Student: What chemical problem does this site on DNA-invertase Hin, a bacterial recombinase, pose?

Tutor: It is largely helical and oily, rich in leucine and methionine, so a binder must cover greasy side chains without stranding polar groups away from water. Nothing here has been made or measured; structures and outcomes alike are predictions.

Student: The target sequence is: MRIGYARVSTQEQETRAQLDALSKAGVELIHEEKRSGAILRRPVLDKLLRNLKRGDTLVVYKLDRIARSLKHLLSIIERLQDRGADFESLTEHIDTNTPAGRLMLQMLGAFA

Our starting minibinder, the first template, is: SLIEQIVMRAEQYAELGRRIIAARKRLKEAKEAGDKEEAKKLEAEVDRLQGKLLAVAVKFVGLLQEYERQQ

A model of the two together, with the target as the first chain:
Amino acid sequence: MRIGYARVSTQEQETRAQLDALSKAGVELIHEEKRSGAILRRPVLDKLLRNLKRGDTLVVYKLDRIARSLKHLLSIIERLQDRGADFESLTEHIDTNTPAGRLMLQMLGAFA
Amino acid sequence: SLIEQIVMRAEQYAELGRRIIAARKRLKEAKEAGDKEEAKKLEAEVDRLQGKLLAVAVKFVGLLQEYERQQ
């Protein structure tokens, strides 16, 4: 299942562009998290990561929607891999379902 | 040429990797010395370098995929 995660804000154009891109990417369900407040608390994302199943792909518009650093990104991807799930970023064109995406993760992990 | 671009991006990746390792070593030393201002600067530098590393890795892998299509 392709499951989207979006961080939404009061900036309507940014929110619309993000949601439109996720819809065009064939995402079946989008989980939205409000950007304001405690920037480190992401209860929607945390629940989503706990509930992902084997064969699911988490799709985000851009990496900065889910991770504040490369180390944080790699930790999220590790959690996904423990679940048998994959990850896709539409803007950066990262897709762990592909050999190229897996290579990119190895390259990024070498210097995280 | 496509090969030249691939080589250039691989070199950029390696250079950024060396800079990140050096910055992280200095960051560890600054934290152990209690130098909060130096540690803050080095944390920002590591973050900046990792952003560049991501951009280079994305470009490099894209070039490899293009090369595979031409084979």

With A57V, does the binder become less sticky toward the target?

Tutor: No, it is predicted to become stickier. In the binder's second helix, Ala57 touches the target's Leu108, whereas valine also reaches Met104 and Met107. Although binder Val58 loses Met104, the added methyl groups probably fill spare hydrophobic space. A57V enters the template.

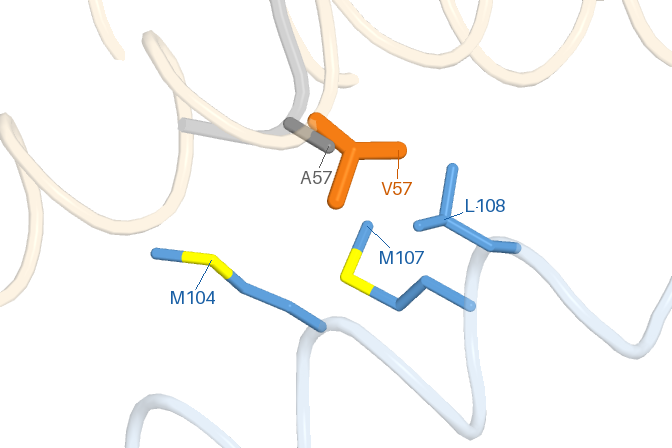
A57V beside target Met104, Met107 and Leu108, with the old side chain gray, the new one orange and target residues blue. Each close-up shows one of several predicted models, with close polar atoms joined by dashes; the description keeps to bonds found in a majority of the models.

Student: Does Y13F+V61K disrupt association?

Tutor: Yes, predicted association is severely disrupted, with no reliable bound arrangement. In the template, first-helix Tyr13 hydrogen-bonds to the backbone of target Met107 and leans against Met107 and Phe111. Binder Val61 meets target Ala100, Leu103 and Met104. Removing the hydroxyl or putting a charge on that oily patch could each be costly.

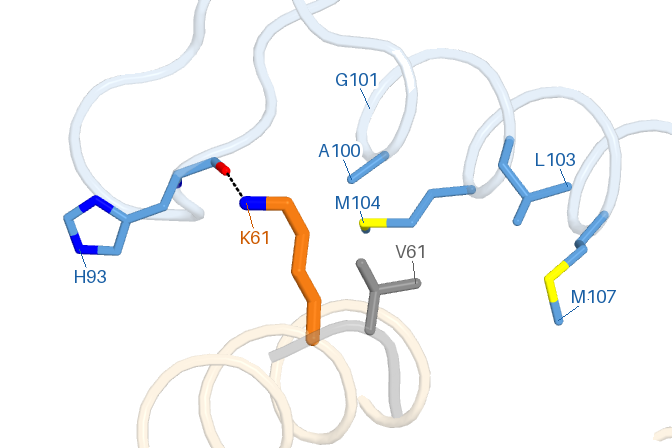
V61K near target Ala100, Leu103 and Met104.

Student: What's R24Q+V58I likely to do to binding?

Tutor: Likely enhance it. Binder Arg24 hydrogen-bonds to the backbone of target Ala112, while glutamine only grazes Phe111 and Ala112. At binder position 58, isoleucine keeps valine's contact with target Ile94 and adds Glu92. The extra reach may help, but neither edit can be credited separately. Both are carried forward.

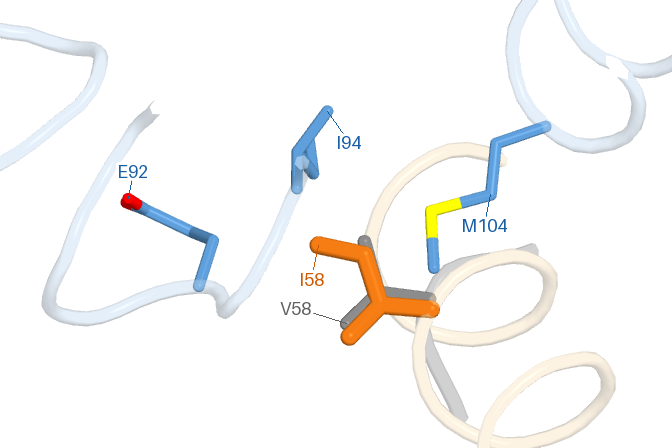
V58I with target Glu92, Ile94 and Met104.

Student: Does F60M+V61E leave binding intact?

Tutor: No, it badly impairs predicted binding. Binder Met60 touches target Met107 as phenylalanine did, but Glu61 retains only Ala100, losing Leu103 and Met104. Binder Gln65 also leaves Ala100, while Gln50 gains target Ala112. A carboxylate on a hydrophobic surface is a plausible culprit, though losing the ring may contribute.

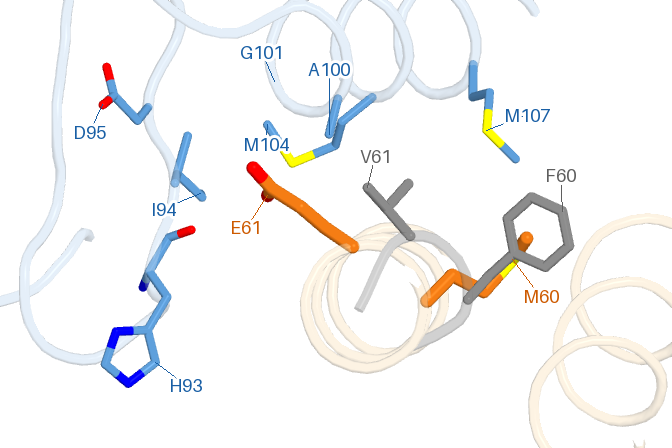
F60M+V61E near target Ala100, Met104 and Met107.

Student: Does binding survive Q50M+L53F?

Tutor: No, it is computed to weaken drastically, and the binder's placement becomes uncertain. The template's Gln50 rests against target Leu70 and hydrogen-bonds to the backbone of Phe111, while its Leu53 meets Leu108 and Phe111. Methionine cannot donate that bond, and phenylalanine may crowd the site.

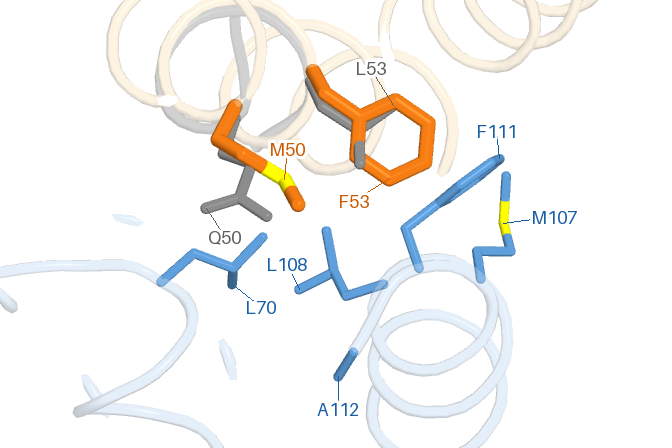
Q50M+L53F near target Leu70, Leu108 and Phe111.

Student: With L53F alone, is the binder less sticky?

Tutor: Yes, less sticky in the prediction, though the drop is smaller. The ring keeps target Leu108 and Phe111 and adds Leu70, but Phe111 loses both its contact with binder Ile20 and its hydrogen bond from Gln50. The added bulk seems to disturb neighbouring interactions.

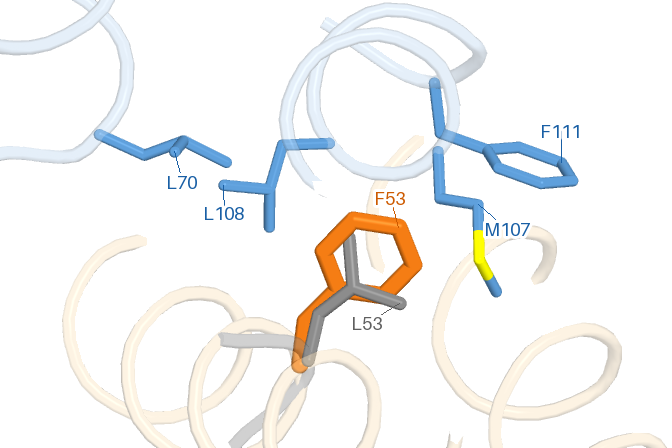
L53F with target Leu70, Leu108 and Phe111.

Student: Does G17L disrupt association?

Tutor: Yes, modelled association suffers heavily. Gly17, in the binder's first helix, just brushes target Phe111. Leucine finds no lasting contact, and binder Tyr13, Ile20 and Ile21 all lose Phe111. Having no side chain, glycine probably leaves the hollow where that ring sits.

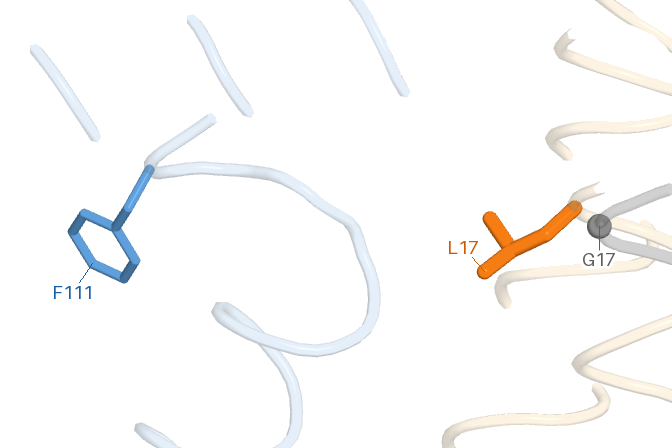
G17L beside target Phe111.

Student: What's Q50V likely to do?

Tutor: Likely diminish binding, and greatly. Valine still touches target Leu70 but cannot replace glutamine's hydrogen bond to the Phe111 backbone, and binder Ile20 loses Phe111 too. The amide appears to help hold that end of the target in place.

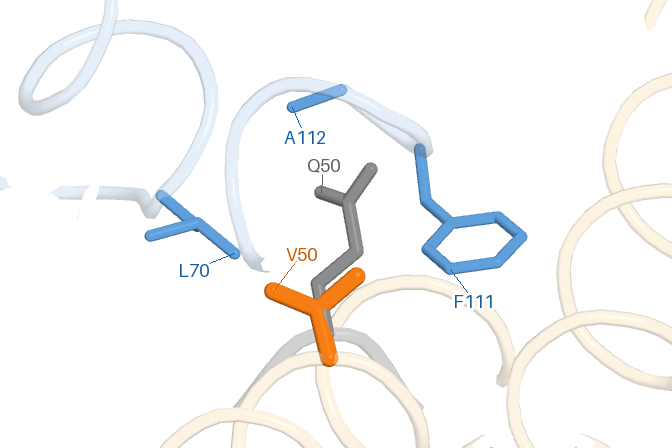
Q50V near target Leu70, Phe111 and Ala112.

Student: Does V57A leave binding intact?

Tutor: No, predicted binding is sharply impaired. Valine nestles against target Met104, Met107 and Leu108, which alanine only skims. Undoing the first round's edit presumably reopens a gap in the hydrophobic core.

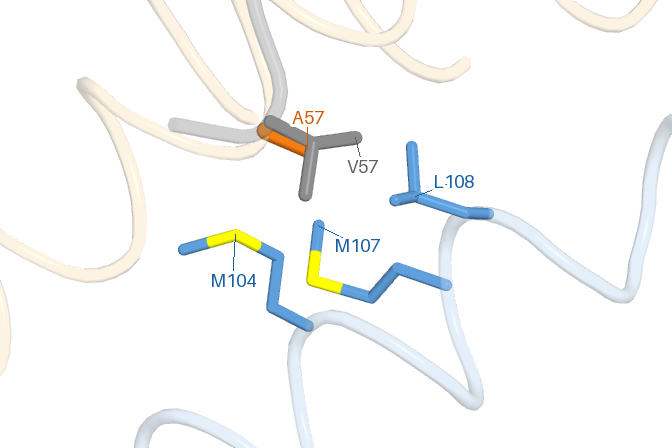
V57A with target Met104, Met107 and Leu108.

Student: Does binding survive Y13Q?

Tutor: No, it is expected to weaken greatly, and no dependable complex emerges. Glutamine can donate a hydrogen bond, but it probably lacks tyrosine's reach to the target's Met107 backbone, and it has no ring to lay against Met107 and Phe111.

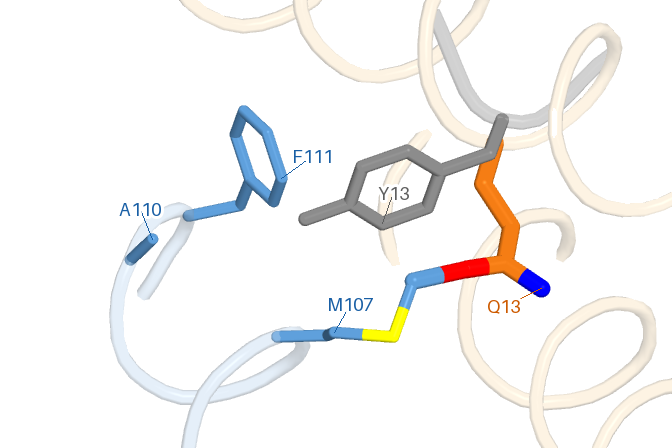
Y13Q near target Met107, Ala110 and Phe111.

Student: With V61F, does the binder become less sticky?

Tutor: No, it is modelled as stickier. Phenylalanine keeps valine's contacts with target Ala100, Leu103 and Met104 and extends to Met107. Binder Val57 gives up Met107 and Gln65 gives up Ala100, but a broad, uncharged ring seems to cover this patch better. V61F joins the template.

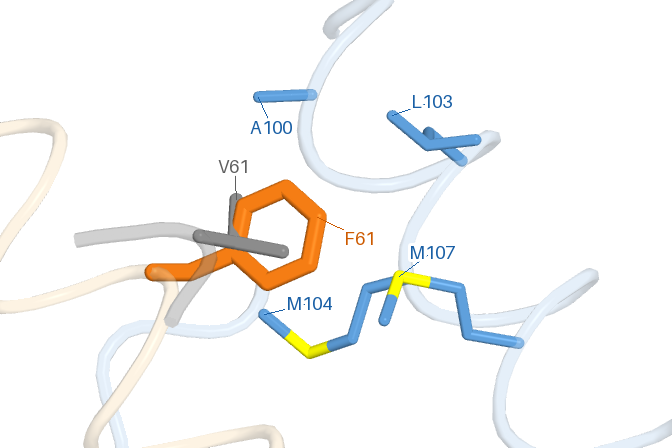
V61F with target Ala100, Leu103, Met104 and Met107.

Student: Does F60Y disrupt association?

Tutor: No, predicted association is essentially unaffected. Either ring lies against target Met107, and the hydroxyl gains no evident partner. The template keeps Phe60.

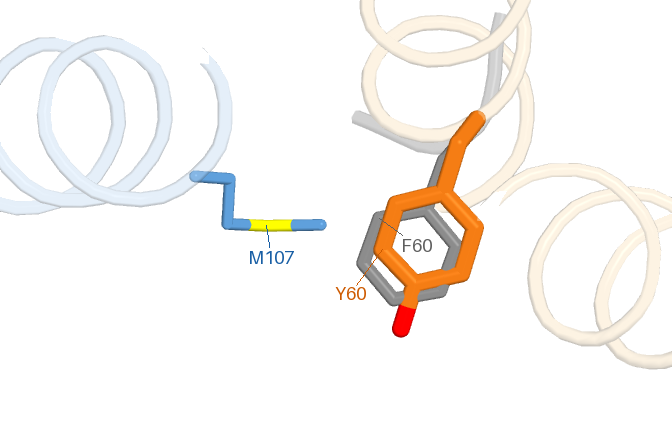
F60Y beside target Met107.

Student: What's V7A+F61V likely to do to binding?

Tutor: Likely diminish it. Binder position 7 makes no sustained target contact with either side chain. Shrinking Phe61 forfeits its contact with target Met107, although binder Val57 regains Met107 and Gln65 regains Ala100. That mirrors the V61F round, pointing to the lost ring, though V7A could contribute.

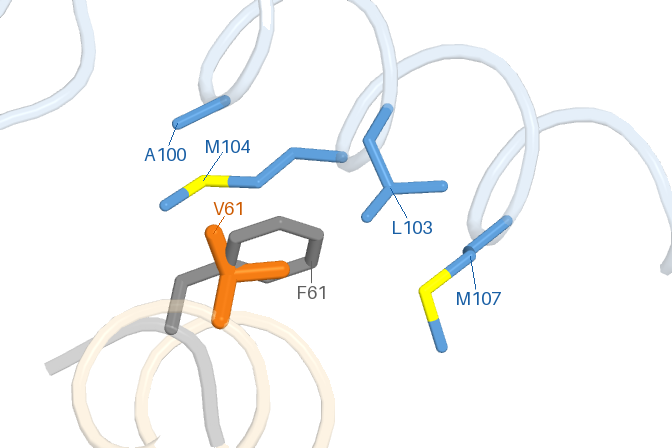
F61V with target Ala100, Leu103, Met104 and Met107.

Student: Does A10F leave binding intact?

Tutor: Yes, essentially untouched in the prediction. Ala10, in the binder's first helix, has no regular target contact, while phenylalanine reaches Met107. That brings no clear gain, perhaps because other binder rings already cover this methionine. Ala10 stays.

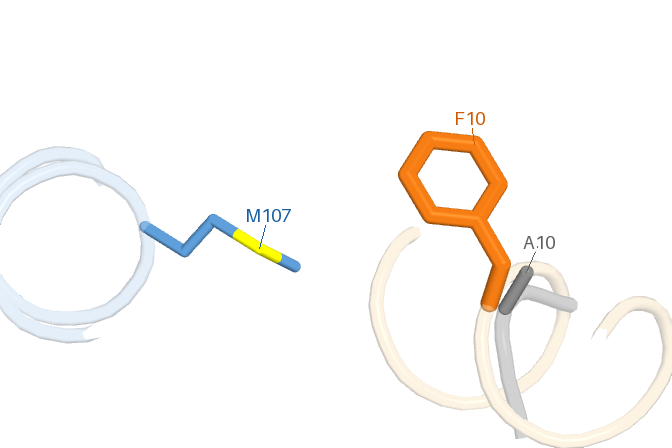
A10F beside target Met107.

Student: Does binding survive Y13F by itself?

Tutor: No, predicted binding weakens severely. The ring still meets target Met107 and Phe111, but the backbone hydrogen bond disappears, and binder Phe60 loses Met107. The hydroxyl therefore looks essential. This edit alone might explain the Y13F+V61K result, leaving lysine's effect unknown.

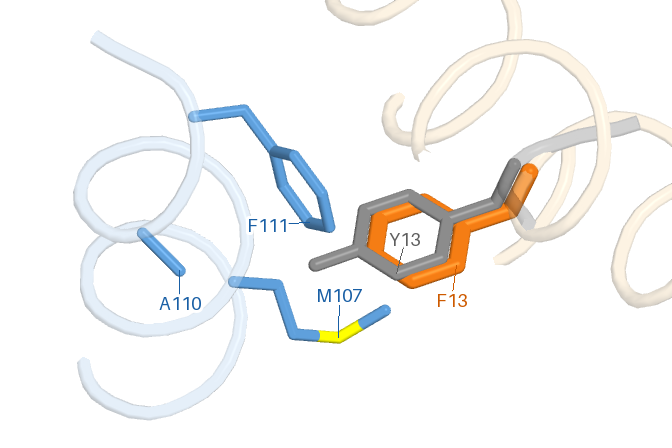
Y13F near target Met107, Ala110 and Phe111.

Student: With E68A, is the binder less sticky?

Tutor: No, it is predicted to be about equally sticky. Near the end of the binder's second helix, neither glutamate nor alanine engages the target consistently, so the charge probably matters little. Glu68 stays.

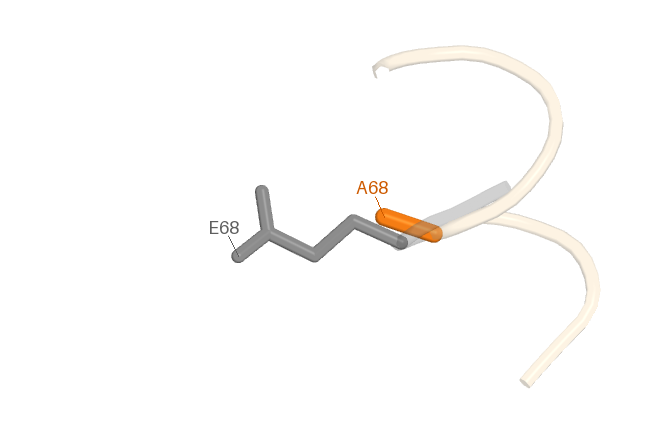
E68A, with no target residue close enough to be drawn.

Student: Which design comes out best overall?

Tutor: The template carrying R24Q+A57V+V58I+V61F, which has a confidently modelled interface and is predicted to bind far better than the start: SLIEQIVMRAEQYAELGRRIIAAQKRLKEAKEAGDKEEAKKLEAEVDRLQGKLLAVVIKFFGLLQEYERQQ

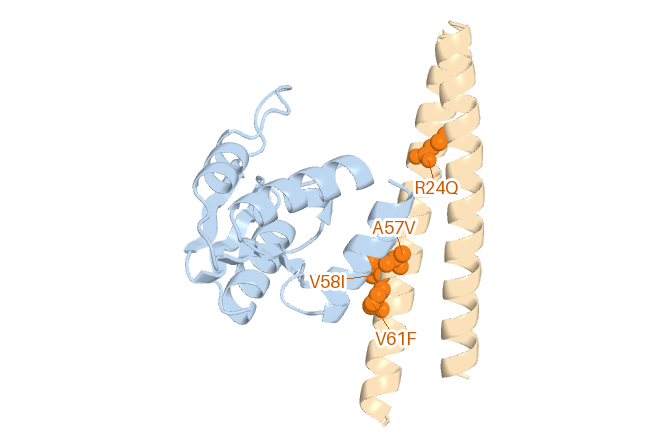
The whole final complex, with the target pale blue, the binder pale orange and side chains that differ from the start as orange spheres.

Student: So what does this target want from a binder?

Tutor: The predictions favor a fitted hydrophobic surface anchored by hydrogen bonds to the target's backbone. Binder Tyr13 needs both ring and hydroxyl at target Met107, and binder Gln50 needs its amide at target Phe111. Around that phenylalanine, the binder does best with glycine at 17 and leucine at 53, with Ile20 and Ile21 enclosing the ring.

Along the binder's second helix, they favor valine at 57 against target Met104 and Leu108, and phenylalanine at 61 across Ala100, Leu103, Met104 and Met107. Binder position 60 accepts phenylalanine or tyrosine. Binder Leu54, never varied, covers target Leu63 and Leu108, while Ile58 reaches Glu92 and Ile94, its benefit seen only alongside R24Q.

The predictions argue against replacing either anchor, adding bulk at binder positions 17 or 53, and shrinking 57 or 61. Charge at 61 is suspect too, though it appears only in paired edits. Extra hydrophobic bulk seems to pay where it fills open space without displacing a neighbour's hydrogen bond.